# Fitting an antibody to an LprI-like protein

The starting design is an antibody Fv lying across the helices of a lysozyme inhibitor LprI-like N-terminal domain-containing protein from the Bacteroidota/Chlorobiota group.

Target: MKLVFIALFCFSLNAVAQTQTELNQDAYAEFAEADKELNNVYQNILKTYKSDSQFISKLKSTQRIWIEFRNAELEMKFPRKDKSYYGSSYPMCKALYLKELTEERTKKLKVWLSGIQEGDVCQGSVKSV

Starting design: VH: QVQLQESGAGLVKPSETLSLTCGVAGGFIFNQKWSWIRQPPGKGLEWIGEIRYPYLTNYNPSLKSRVTISVDTSKSQFSLKLSSVTAADTAVYYCARGAQLQSGFSYLAYWGQGTLVTVSS VL: DIQMTQSPSILSASVGDRVTITCRASQSDIYNLAWYQQKPGKAPTLVIYDVDDRYSGVPSRFSGTESGTEFTLTISSLQPDDFATYYCQQYDDDRLTFGQGTKLEIK

Numbering is sequential along each chain, and heavy and light residues belong to the binder. The heavy chain gathers around target Tyr28, while acidic light residues pair with target Lys50, Lys60 and Arg64. Every structure and outcome here comes from computational prediction, not measurement.

Each variant is built from, and compared with, the best design so far: the incumbent.

## Around target Tyr28 and Tyr42

Problem: Heavy Leu56 rests against target Tyr28. Does Leu56Tyr damage binding?

Solution: It does; predicted binding suffers. No reliable pose emerges to show why.

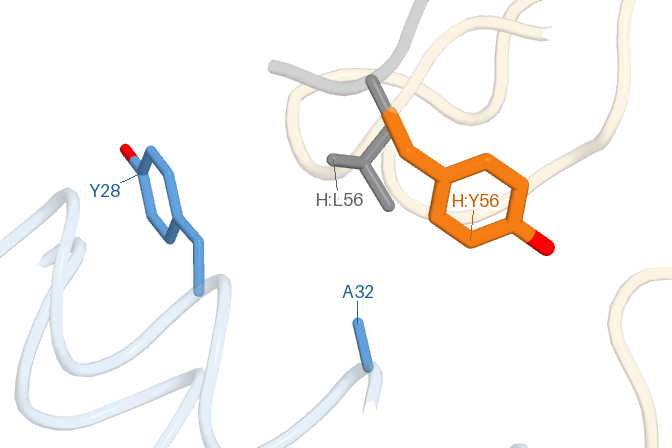
Heavy Leu56Tyr, with the old side chain gray, the new one orange, and target Tyr28 and Ala32 blue. These views use one predicted model apiece and draw its polar contacts as dashes; a bond that most other predictions lack is treated as absent in the text.

Problem: Light Asn32 only grazes target Gln43. Would Asn32His bind better or worse than the incumbent?

Solution: Far better, as modelled, and it becomes the incumbent. Histidine packs against target Tyr42 and hydrogen-bonds to it, while light Tyr31 gains a backbone hydrogen bond with target Lys60. A polar ring probably suits tyrosine by engaging both its aromatic surface and its hydroxyl.

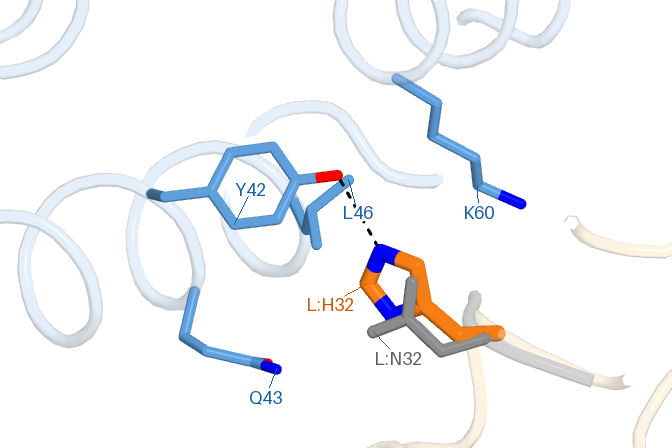
Light Asn32His near target Tyr42 and Gln43, with the old binder overlaid on the new pose.

## Target Arg64, Ile67 and Leu98

Problem: Light Asp50 forms a salt bridge with target Arg64. Is binding better with Asp50Trp?

Solution: No, it is predicted to be worse. Tryptophan lies against target Lys60, Gln63, Arg64 and Ile67, and the pose shifts. The added packing apparently cannot repay the lost charge pairing and disturbed heavy-chain contacts.

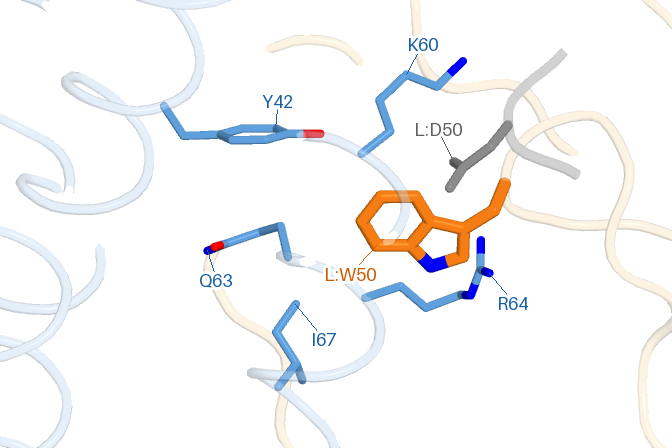
Light Asp50Trp beside target Lys60, Gln63, Arg64 and Ile67.

Problem: Heavy Gln102 touches target Asn39 and Ile67. Does Gln102Arg harm binding?

Solution: It does; modelled binding suffers badly, with no dependable pose. Repulsion from nearby target Arg70 is one possible cause.

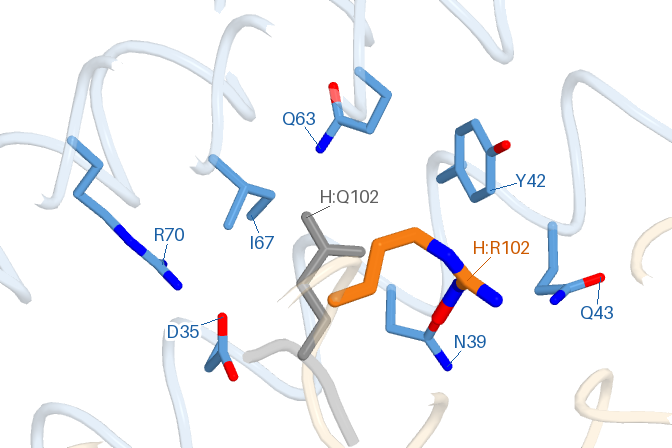
Heavy Gln102Arg near target Asn39, Ile67 and Arg70.

Problem: Heavy Phe30 nestles among target Tyr28, Lys94 and Leu98. Is Phe30Asn worth ordering over the incumbent?

Solution: No; predicted binding drops sharply. Asparagine makes only a backbone hydrogen bond with target Lys94, probably a poor exchange for burying a hydrophobic ring.

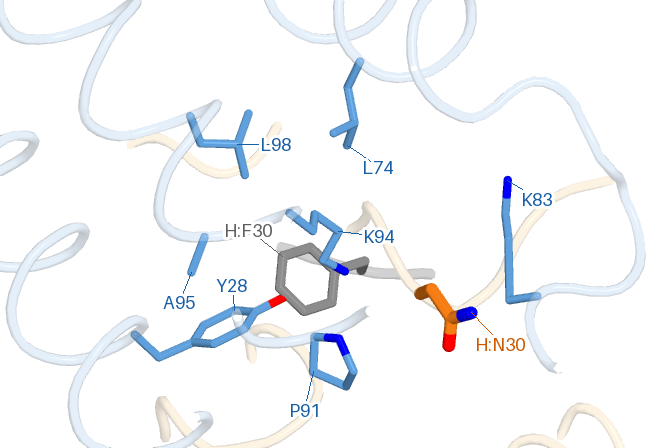
Heavy Phe30Asn among target Tyr28, Lys94 and Leu98.

Problem: Light Asp50 still pairs with target Arg64. Does Asp50His improve binding?

Solution: No, the prediction is far worse, and the pose is uncertain. Both replacements tried here remove the negative charge, suggesting that the salt bridge matters.

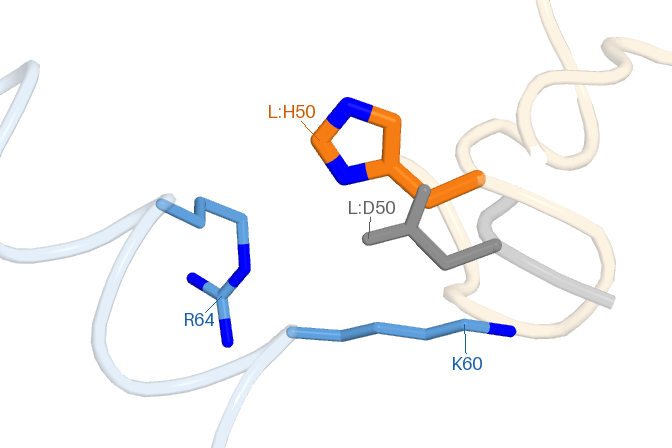
Light Asp50His beside target Lys60 and Arg64.

Problem: Heavy Leu101 just brushes target Ile67. Does Leu101Arg weaken binding?

Solution: It does; computed binding falls steeply. Arginine makes the same glancing contact, so the contacts leave this loss unexplained.

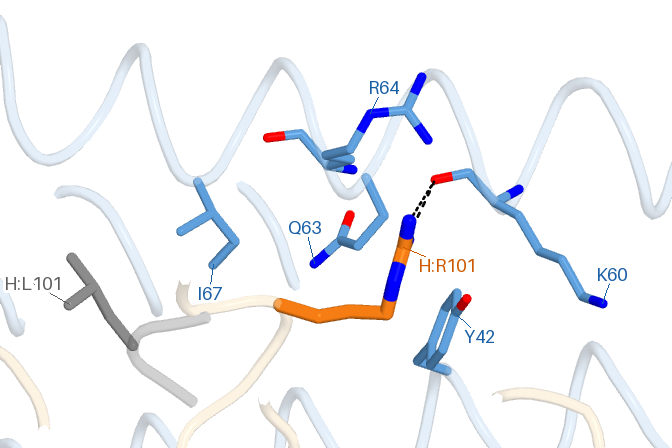
Heavy Leu101Arg near target Arg64 and Ile67, with the old binder overlaid on the new pose.

## The first light loop and its surroundings

Problem: Light His32 packs against and hydrogen-bonds to target Tyr42. Would His32Met bind better or worse?

Solution: Far worse, by prediction. Methionine touches target Tyr42 and Gln43 without the hydrogen bond, suggesting that flexible, nonpolar packing is not enough.

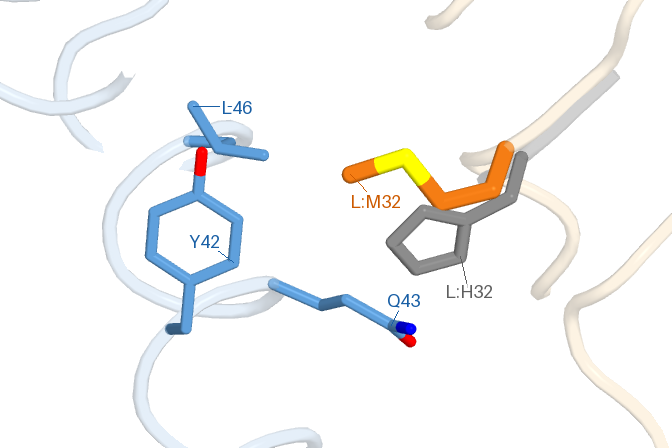
Light His32Met near target Tyr42 and Gln43, with the old binder overlaid on the new pose.

Problem: Light Tyr31 leans on target Leu46 and Lys50, with a backbone hydrogen bond to target Lys60. Is binding better with Tyr31Phe?

Solution: Yes, predicted binding improves, and light Phe31 joins His32 in the incumbent. Phenylalanine keeps those contacts and adds target Lys47, which light Asp29 now touches too. Without the hydroxyl, the ring may settle more comfortably among the leucine and the lysines' hydrocarbon stems.

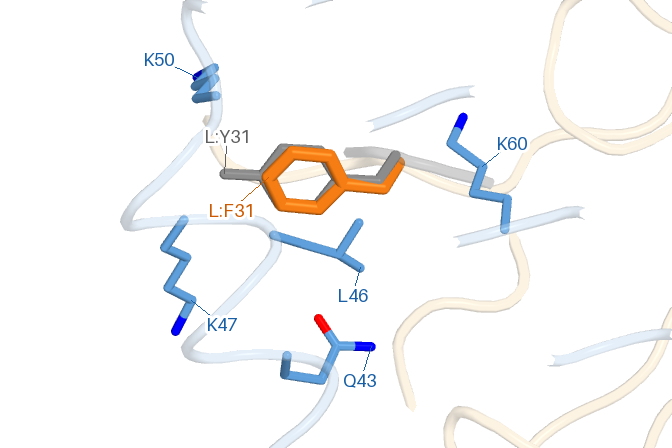
Light Tyr31Phe among target Leu46, Lys47, Lys50 and Lys60.

Problem: Heavy Tyr107 scarcely reaches target Arg64. Does Tyr107Trp damage binding?

Solution: It does, severely, in the model. Tryptophan finds no lasting target contact, and light Phe31 and His32 lose their hydrogen bonds to the target. The larger ring may indirectly displace that light loop.

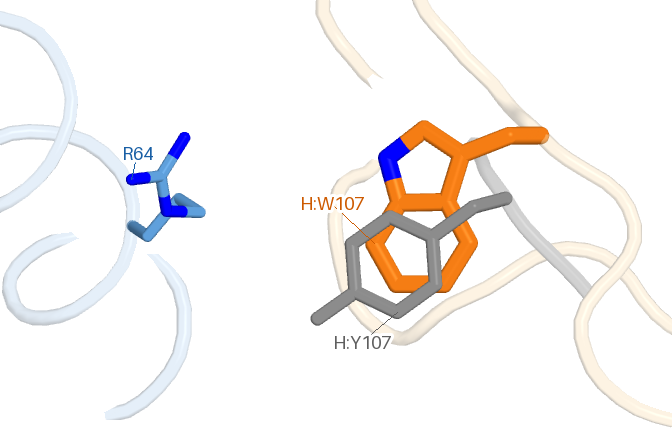
Heavy Tyr107Trp near target Arg64.

Problem: Light Phe31 contacts target Leu46, Lys47, Lys50 and Lys60. Would Phe31Asp be a better or worse variant to order?

Solution: Much worse for predicted binding, with no trustworthy pose. Despite the surrounding lysines, this site seems to prefer a hydrophobic ring to a negative charge.

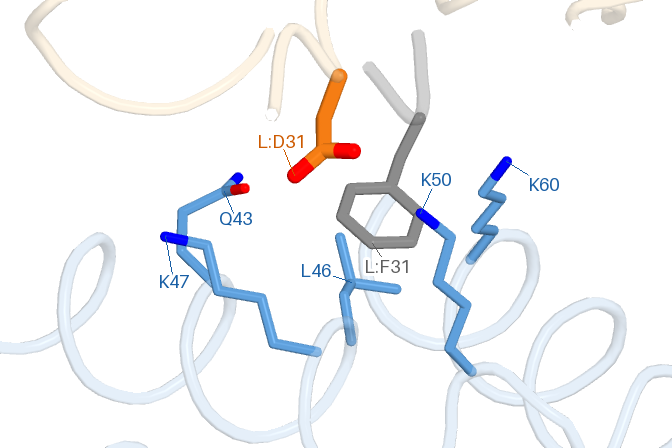
Light Phe31Asp among target Leu46, Lys47 and Lys50.

Problem: Light His32 still engages target Tyr42. Does the reversion His32Asn bind better?

Solution: No, far worse, as computed. Asparagine again merely skims target Gln43, and light Phe31 loses its contacts with target Lys50 and Lys60. Histidine appears to help seat its neighbour as well.

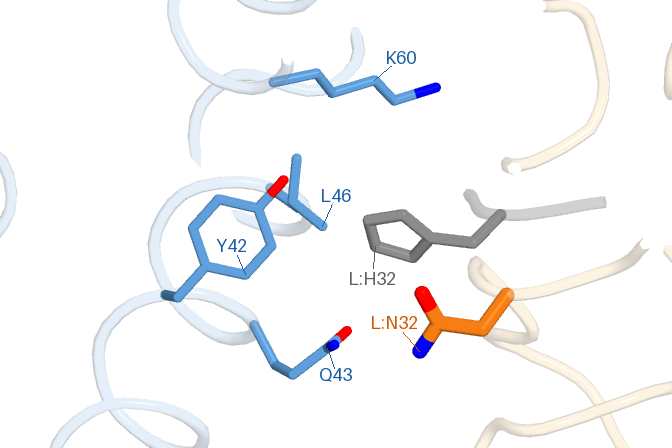
Light His32Asn beside target Tyr42, Gln43 and Lys60.

## The third and first heavy loops

Problem: Heavy Gln102 now sits against target Leu38 and Gln63. Does Gln102Trp hurt binding?

Solution: It doesn't; predicted binding holds roughly steady, and the incumbent stays. Tryptophan meets target Asn39, Tyr42 and Ile67 instead, apparently an even trade.

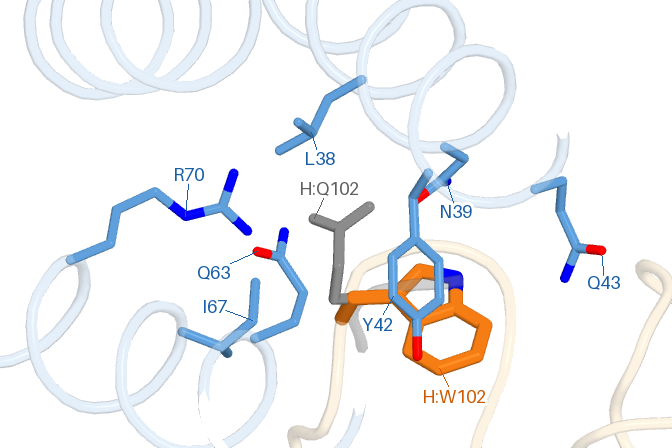
Heavy Gln102Trp among target Asn39, Tyr42 and Ile67.

Problem: Heavy Gln102Tyr replaces the same glutamine beside target Leu38 and Gln63. Is binding better or worse?

Solution: Neither; the prediction is about the same, so glutamine remains. Tyrosine touches target Tyr42 and Ile67, while light Asp92 loses its hydrogen bond to target Gln43. The site seems to accommodate rings without rewarding them.

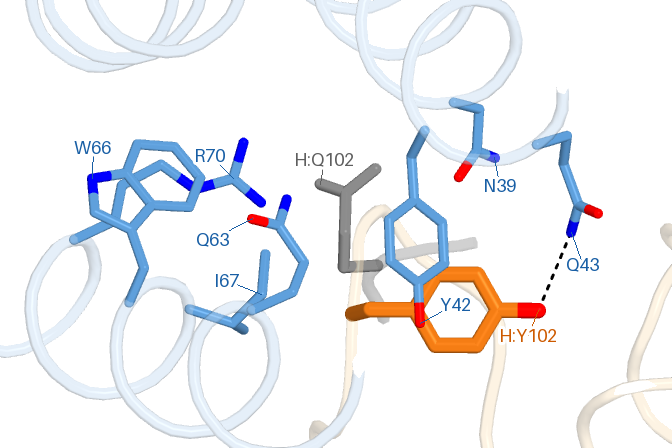
Heavy Gln102Tyr among target Tyr42, Gln43 and Ile67.

Problem: Heavy Gly104 has no consistent target contact. Does Gly104Tyr strengthen binding?

Solution: No, modelled binding is worse, although tyrosine reaches target Asp35 and Lys36. The contacts do not explain this; perhaps the loop needs glycine's flexibility.

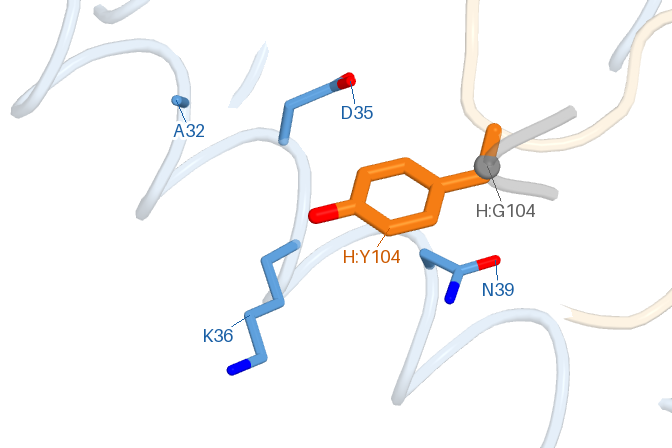
Heavy Gly104Tyr beside target Asp35 and Lys36.

Problem: With light Phe31 in place, heavy Gln102 contacts target Leu38 and Gln63. Does Gln102Arg damage binding in this setting?

Solution: It does; predicted binding again suffers greatly. Arginine touches target Asn39, but heavy Phe30 loses target Pro91 and heavy Asn31 loses its hydrogen bond to target Tyr28. Since large neutral rings are tolerated, charge is a likelier culprit than size.

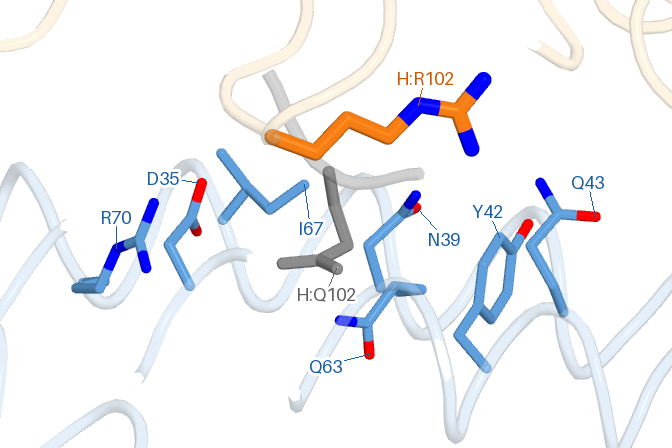
Heavy Gln102Arg near target Asn39, Gln63 and Arg70.

Problem: Heavy Asn31 hydrogen-bonds to target Tyr28 and rests on target Phe31. Would Asn31Glu bind better or worse?

Solution: Worse; expected binding drops. Glutamate still touches target Phe31, but the lost hydrogen bond probably costs it, as may heavy Phe30's lost contact with target Pro91.

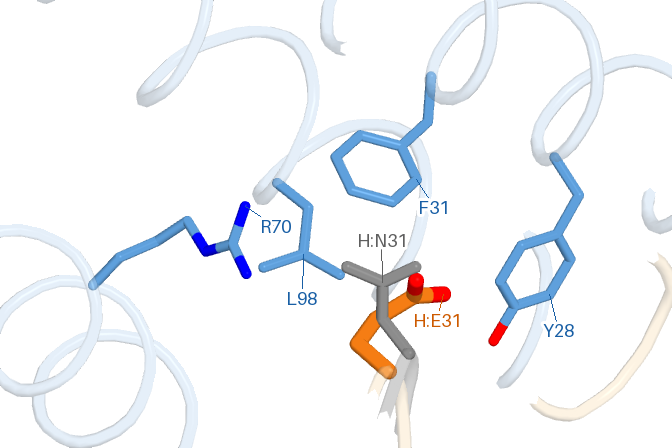
Heavy Asn31Glu beside target Tyr28 and Phe31.

## The whole interface

The best design carries light Tyr31Phe/Asn32His. It is predicted to bind far better than the start, with a confidently modelled interface.

Final design: VH: QVQLQESGAGLVKPSETLSLTCGVAGGFIFNQKWSWIRQPPGKGLEWIGEIRYPYLTNYNPSLKSRVTISVDTSKSQFSLKLSSVTAADTAVYYCARGAQLQSGFSYLAYWGQGTLVTVSS VL: DIQMTQSPSILSASVGDRVTITCRASQSDIFHLAWYQQKPGKAPTLVIYDVDDRYSGVPSRFSGTESGTEFTLTISSLQPDDFATYYCQQYDDDRLTFGQGTKLEIK

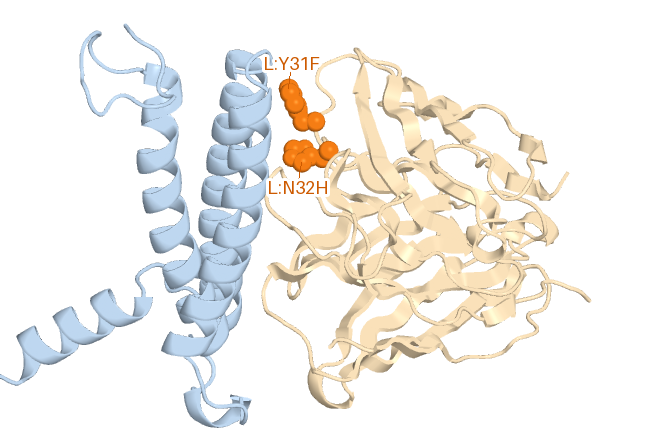
The final complex, with the target pale blue, the binder pale orange and the light Tyr31Phe/Asn32His side chains as orange spheres.

On the light chain, the predictions favor a hydrophobic ring at 31 against target Leu46 and its neighbouring lysines, a hydrogen-bonding histidine at 32 against target Tyr42, and an acidic residue at 50 facing target Arg64.

On the heavy chain, they favor phenylalanine at 30 among target Tyr28, Lys94 and Leu98, and asparagine at 31 to hydrogen-bond with target Tyr28. Heavy 102 accepts glutamine, tyrosine or tryptophan about equally.

They argue against arginine at heavy 101 or 102, acidic residues at position 31 of either binder chain, and larger aromatic side chains at heavy 56, 104 or 107. Extra contact alone earns little here: the favored substitutions match the local chemistry while preserving the main anchors.